Minibinder design against a Rhodobacterales cyclase

The target is a cyclase from Rhodobacterales, or possibly one domain of it.

Target sequence: MQLLLQIDTPDYDGWKSTWDSGAEDRANSGLTQLQLWRAVDHGAAFALLEVHNPAHAKDWLAKETSFGGVTTATFLRTV

Starting minibinder sequence: GEDDEDENIIFWAEGEIKAIPPDSVREMARDMMRQVRKQYDDRGLKMSKRRKKALTAAIVAIASFMYERLTGRPPSDDDVAEFRRLAAEGL

The predicted pose of the binder on its target:
Amino acid sequence: MQLLLQIDTPDYDGWKSTWDSGAEDRANSGLTQLQLWRAVDHGAAFALLEVHNPAHAKDWLAKETSFGGVTTATFLRTV
Amino acid sequence: GEDDEDENIIFWAEGEIKAIPPDSVREMARDMMRQVRKQYDDRGLKMSKRRKKALTAAIVAIASFMYERLTGRPPSDDDVAEFRRLAAEGL
């Protein structure tokens, strides 16, 4: 199971610094980063994460959404 | 799962999605996958079948979102199928 996040940010470098600092908290929630894309002309980033613990990932996502930045979160199932 | 050794490669990679016209969103899906393929190749990493499926699903979702942002409408089922085909071409 993967989690695709869309993050709208006018300051990618500032967002990226904060995002990278959160890697341990994501790992503690069973999330590991697979890929990151920057949508340069649209002020957005897309983060693809592996989900090792869906319940912990949902709790993490609720906190992350509350602090802003994440506008869309999509759980992906590989078939 | 946890015993899938080619899925145990945890790496962080960065790419860019540049502004493109709506008729070029199809090419974006292929270019995004080619970029990921290059990142794996440059690091000497193998892209597993499971990882290919996950990246394809993610790229199709991003292409669909960008299509809607650029055109004001969601892509059709045929457009989504085309994004999937083009992402697979980038492998």

Nothing here rests on a binding measurement: every structure and every effect is a prediction.

Round 1 changes the binder from I to Q at position 10, K to R at positions 18 and 53, and F to R at position 65, which together are predicted to improve binding. On the third helix, F65 lies against the target's Q6 and F46, whereas R65 reaches T72 and hydrogen bonds to T74, plausibly a good use of these polar strand residues. R53 keeps the lysine's hydrogen bond to the backbone of target V79 and adds packing against T78. Loop residues Q10 and R18 only graze the target, and binder R69 loses its hydrogen bond to the target's H42 backbone. No single change can be credited, and all four carry forward in the parent, the best design so far.

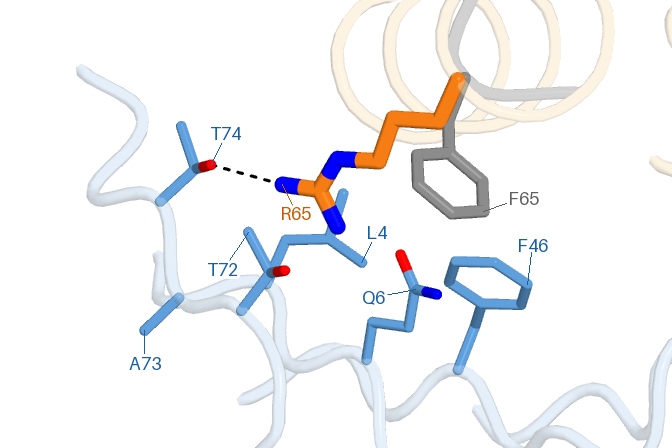
F to R at position 65 near target Q6, F46, T72 and T74, with the old side chain gray, the new one orange and the target blue. Dashes in these pictures mark polar contacts in a single prediction; only those that persist from model to model count as bonds in the text.

Round 2, I to Y at position 17 and R to A at position 65, is disfavored by the calculation. Y17 keeps the binder strand's backbone pairing with target R38 and V40, and its ring extends the packing to H42 and F46. A65, however, is too short to reach the target's T72 and T74. That loss may outweigh the extra packing, or the ring may fit poorly. The parent stays.

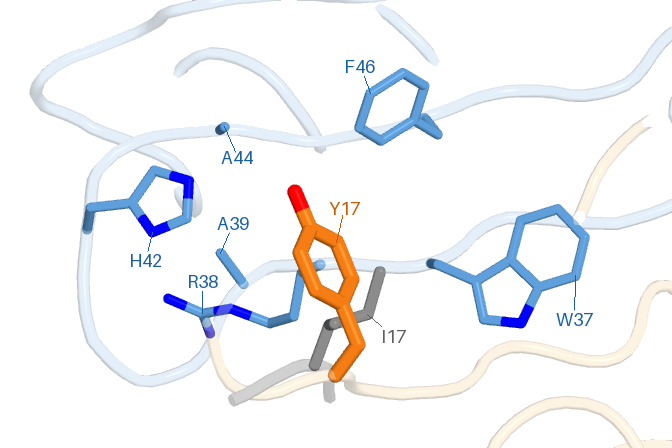
I to Y at position 17, with target W37, R38, A39, H42 and F46.

Round 3 makes V to L at position 36 and R to L at position 53, and ranks far lower than the parent. On the second helix, L36 meets target Q35 and W37 just as valine does, while L53 still touches T78 but cannot hydrogen bond to V79. The binder also loses the salt bridge from R50 to target E50 and the packing of I59 against W37. The longer side chain at 36 may disturb how the helices sit, though it is not tested alone. Both changes are dropped.

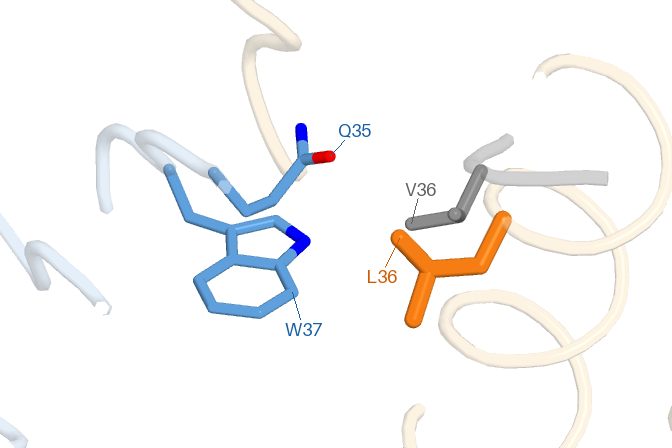
V to L at position 36, beside target Q35 and W37.

Round 4 combines M to R at position 32, R to K at position 53, A to M at position 54 and R to Y at position 69, and is predicted to be strongly deleterious. No reliable bound arrangement emerges, so there are no new contacts to compare. In the parent, which is retained, these positions touch the target's W37, T78 and V79, Q2, and H42, respectively. Putting a charge where M32 covers the tryptophan is one possible cause.

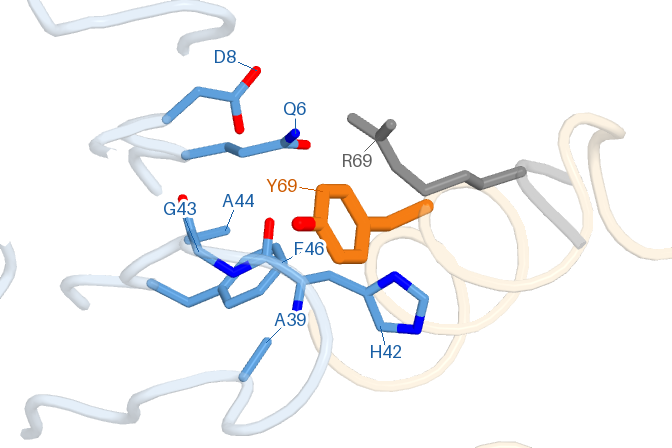
R to Y at position 69, with target Q6, D8, H42 and F46.

In round 5, A to R at position 61 and L to H at position 70 are predicted to be neutral. R61 stretches from the third helix to target L4 and T74, where alanine only brushes L4, and H70 gives up the leucine's faint contact with H42. The added reach brings no net gain, and neither change is kept.

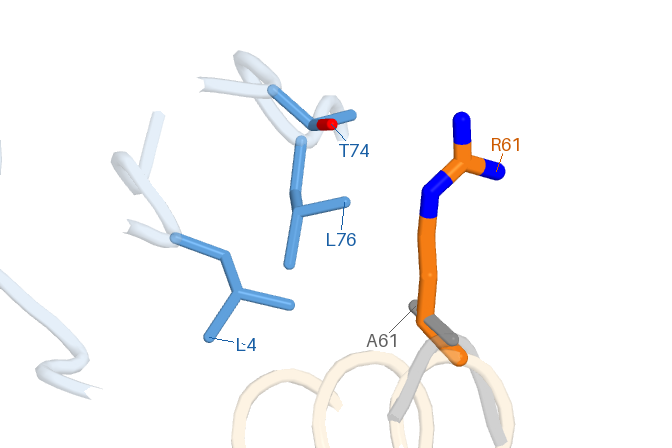
A to R at position 61, facing target L4, T74 and L76.

With G to I at position 15 and A to I at position 61, round 6 comes out ahead in the prediction. I15 preserves the backbone hydrogen bonds to target L36 and R38 and adds a side chain against W37, while I61 settles onto L4. Isoleucine suits a strand, and both changes cover hydrophobic surface, which may explain their joint benefit. Binder Q10 also gains packing and a backbone hydrogen bond at target Q33, and binder E7 now touches H52. This design becomes the parent.

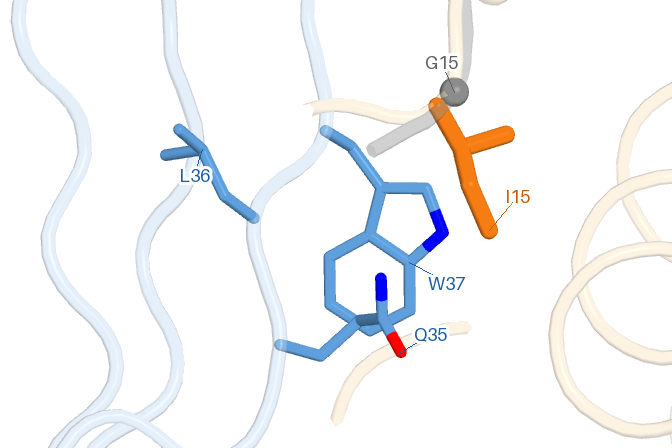
G to I at position 15, alongside target Q35, L36 and W37.

Round 7, M to W at position 32 and Q to F at position 39, is predicted to impair binding. Neither ring on the second helix finds a lasting partner, so the methionine's packing on target W37 and the glutamine's hydrogen bond to Q35 both disappear. Binder A13 and A19 gain contacts, but E7 and Q10 lose some. Bulky aromatics seem a poor fit at one or both sites, and the parent stands.

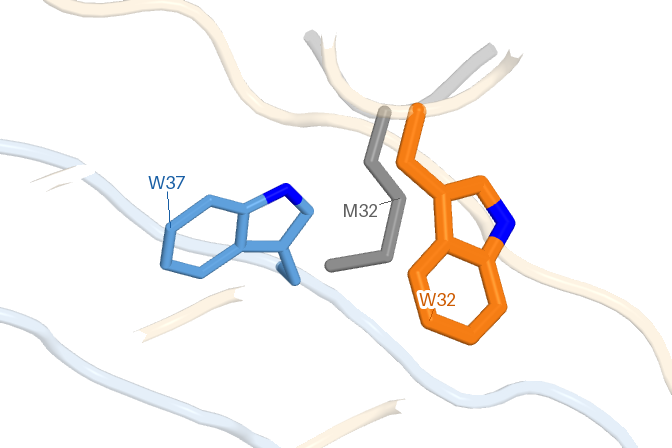
M to W at position 32, near target W37.

Round 8 changes only R to K at position 50 and ranks level with the parent. The arginine on the third helix forms a salt bridge with the target's E50, whereas lysine sits loosely near Q2, E50 and T78. The bridge therefore seems dispensable, at least while a positive charge remains. R50 stays.

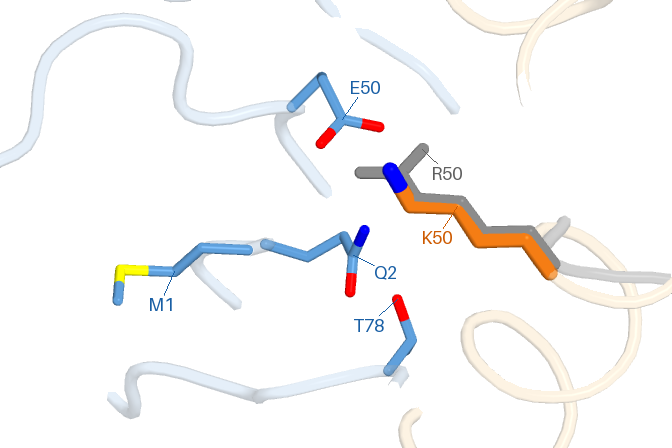
R to K at position 50, with target Q2, E50 and T78.

Round 9 brings R to I at position 18, M to L at position 32, L to M at position 55 and M to K at position 66, and the set is predicted to be neutral. I18 loses the arginine's salt bridge to target D41, but K66 forms its own, at the cost of packing on A39 and H42. L32 only skims W37, while M55 adds L48 to the leucine's contacts with Q35 and W37. Gains and losses may cancel, and nothing carries forward.

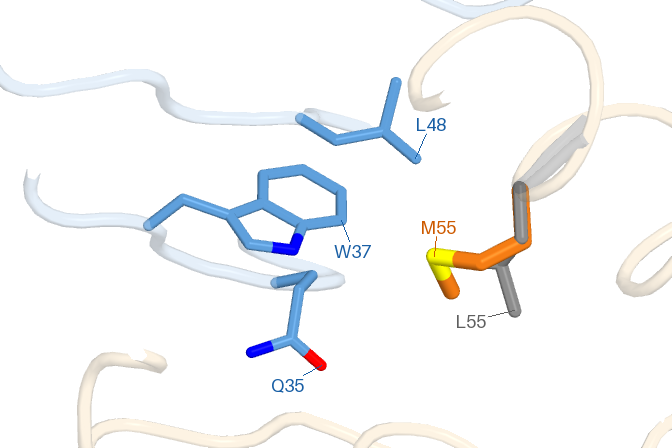
L to M at position 55, against target Q35, W37 and L48.

In round 10, A to I at position 54 makes no clear difference to predicted binding. The larger side chain on the third helix reaches target L48 and T78 as well as Q2, and binder I61 picks up L76. Binder R51 leaves L34 and E7 leaves H52, however, so the extra bulk appears to redistribute the packing. The parent keeps alanine.

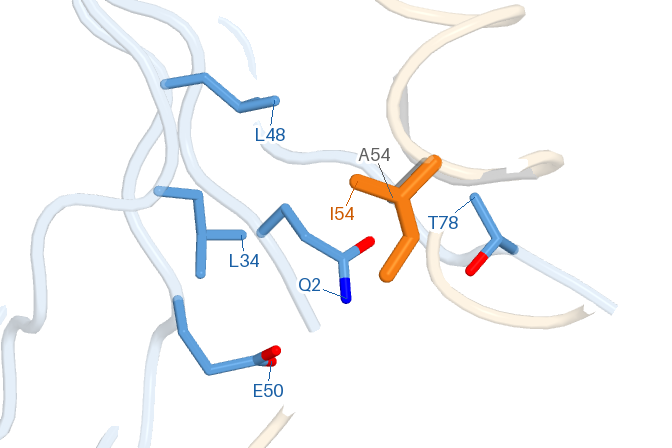
A to I at position 54, among target Q2, L48 and T78.

Round 11, F to N at position 11, is neither favored nor disfavored by the calculation. This loop position loses its backbone hydrogen bond to target Q33, and the neighboring Q10 loses its hydrogen bond to Q33 and its packing on T32. These loop contacts appear to contribute little. F11 is retained.

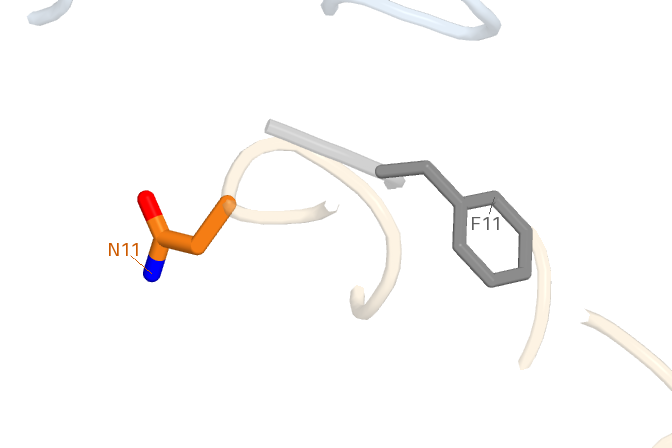
F to N at position 11, with the old binder laid onto the new pose and no target residue close enough to draw.

Round 12, P to S at position 21, is predicted to be beneficial. Neither residue makes a persistent contact with the target, so the contacts do not explain the gain. Serine may let the loop after the binder's strand take a more suitable shape than the rigid proline allows. S21 joins the parent.

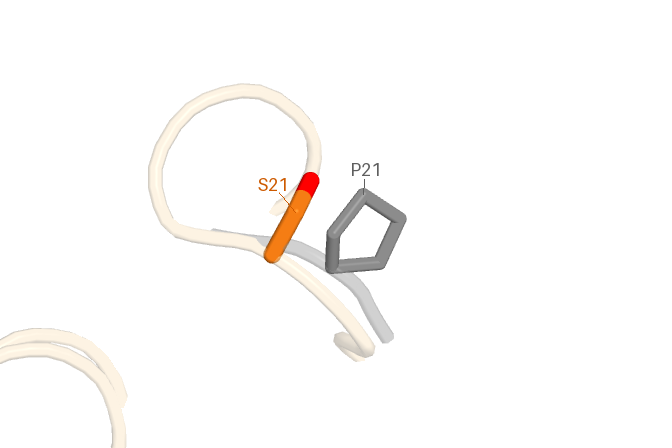
P to S at position 21, with no target residue close enough to draw.

Round 13 pairs R to K at position 18 with Q to N at position 39 and ranks about the same as the parent. K18 still rests on target V40 and D41 but lacks the salt bridge, which D41 now makes with binder R69. The shorter N39 loses the hydrogen bond to target Q35, while binder I15 gains packing there. Both target residues find other partners, which may explain the tie. Neither change is adopted.

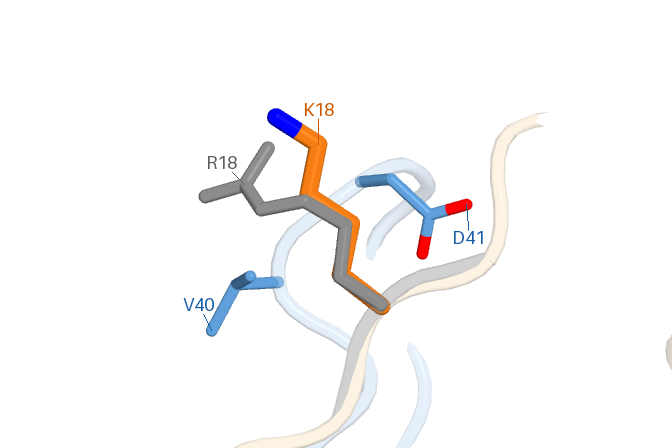
R to K at position 18, beside target V40 and D41.

For round 14, R to H at position 53 is predicted to be neutral. In this parent the arginine simply leans on the target's terminal V79, and histidine makes only glancing contact with T78 and V79. Neither length nor a firm positive charge seems necessary here. R53 remains.

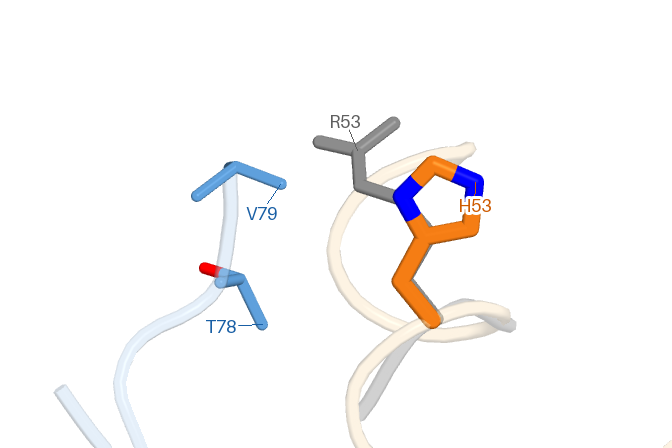
R to H at position 53, near target T78 and V79.

Round 15, E to G at position 14 and L to E at position 55, comes out even in the prediction. G14 gives up the glutamate's hydrogen bond to target Y12 and most of its packing. E55 keeps Q35 but leaves the hydrophobic W37 and L48. Binder F11 gains backbone pairing with target L34 as Q10 loses contacts, which may compensate, but the contacts do not fully explain this tolerance. The parent is unchanged.

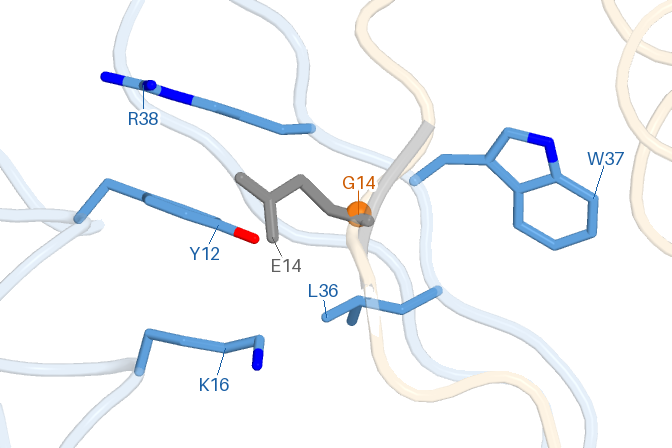
E to G at position 14, with target Y12, K16, L36 and R38.

In round 16, Q to M at position 10 and M to F at position 66 leave predicted binding much as it is. M10 cannot make the glutamine's side-chain hydrogen bond to the target's Q33 backbone. F66 adds target F46 to the methionine's contacts with A39 and H42, while binder R18 loses its bridge to D41. A ring evidently fits at 66, but the pair gains nothing and is set aside.

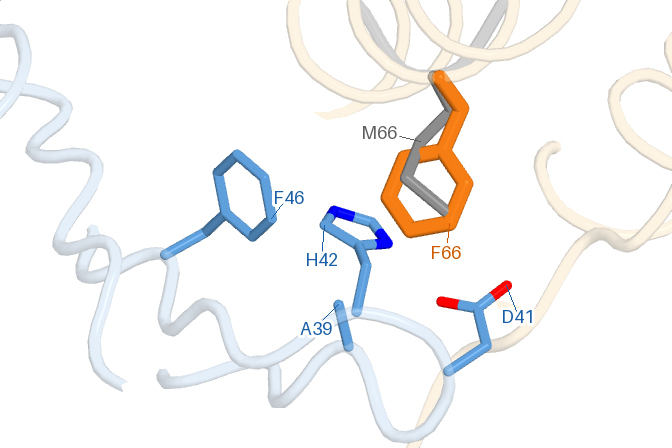
M to F at position 66, with target A39, H42 and F46.

Round 17 makes R to F at position 53 and R to Y at position 69, and is predicted to be neutral. F53 rests on target T78 instead of V79, and Y69 lies against H42 as the arginine does. Both sites seem to accept a ring in place of a charge, which makes Y69 a less likely cause of the drop in round 4. Both arginines stay.

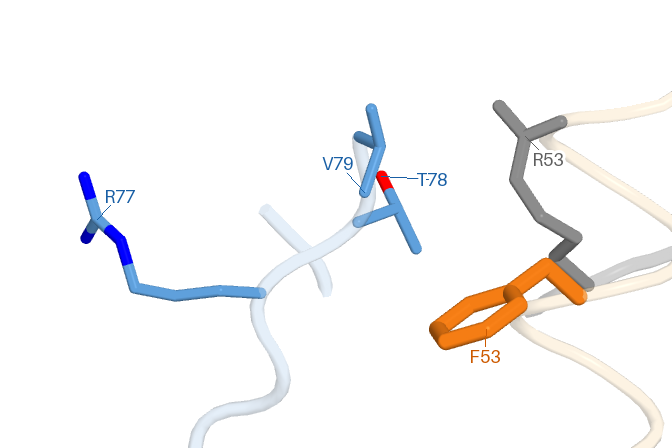
R to F at position 53, beside target T78 and V79.

Round 18, R to G at position 18, ranks alongside the parent. Removing the side chain ends both the packing on target V40 and D41 and the salt bridge to D41. That loop-to-loop ion pair appears to add little, perhaps because water competes for it. The change is not kept.

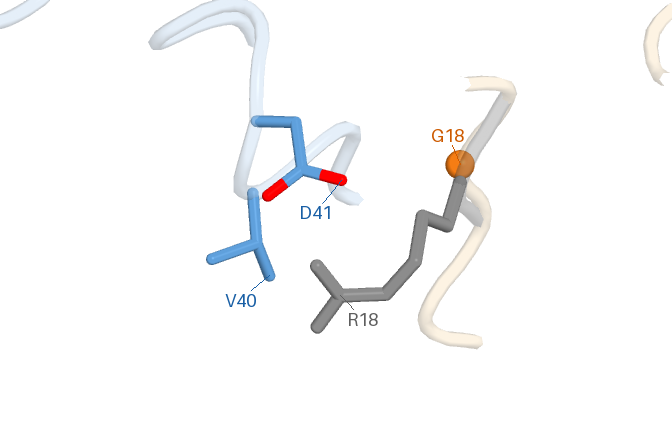
R to G at position 18, near target V40 and D41.

The best design is the one from round 12, which ranks far higher than the start and has a confidently predicted interface. It carries Q10, I15, R18, S21, R53, I61 and R65.

Final sequence: GEDDEDENIQFWAEIEIRAISPDSVREMARDMMRQVRKQYDDRGLKMSKRRKRALTAAIVIIASRMYERLTGRPPSDDDVAEFRRLAAEGL

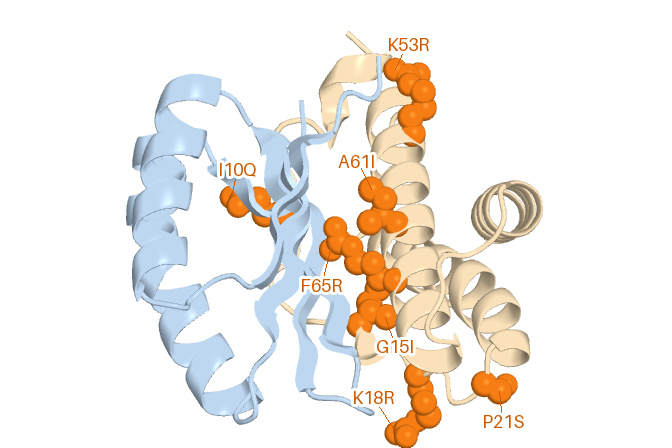
The final complex, with the target pale blue, the binder pale orange and the side chains that differ from the start as orange spheres.

The predictions favor a binder that pairs a strand with the target's L36, R38 and V40 through positions 15 and 17, and surrounds target W37 with aliphatic side chains such as I15, I17, M32, V36, A58, I59 and I62. On the third helix they favor a hydrophobic residue at 61 against target L4 and a long hydrogen bond donor at 65 toward Q6 and T74. The gains at 15, 61 and 65 all come with other changes, so their separate worth is uncertain. Serine in place of proline at 21 is favored on its own.

Binder positions 10, 11, 14, 18, 53 and 69 look tolerant, and the salt bridges to target D41 and E50 appear optional. Extra packing at 54 or 66 brings no predicted gain. The calculation disfavors combinations that put larger or charged residues at 32 or 36, next to target W37, or that pair a ring at 17 with a short side chain at 65.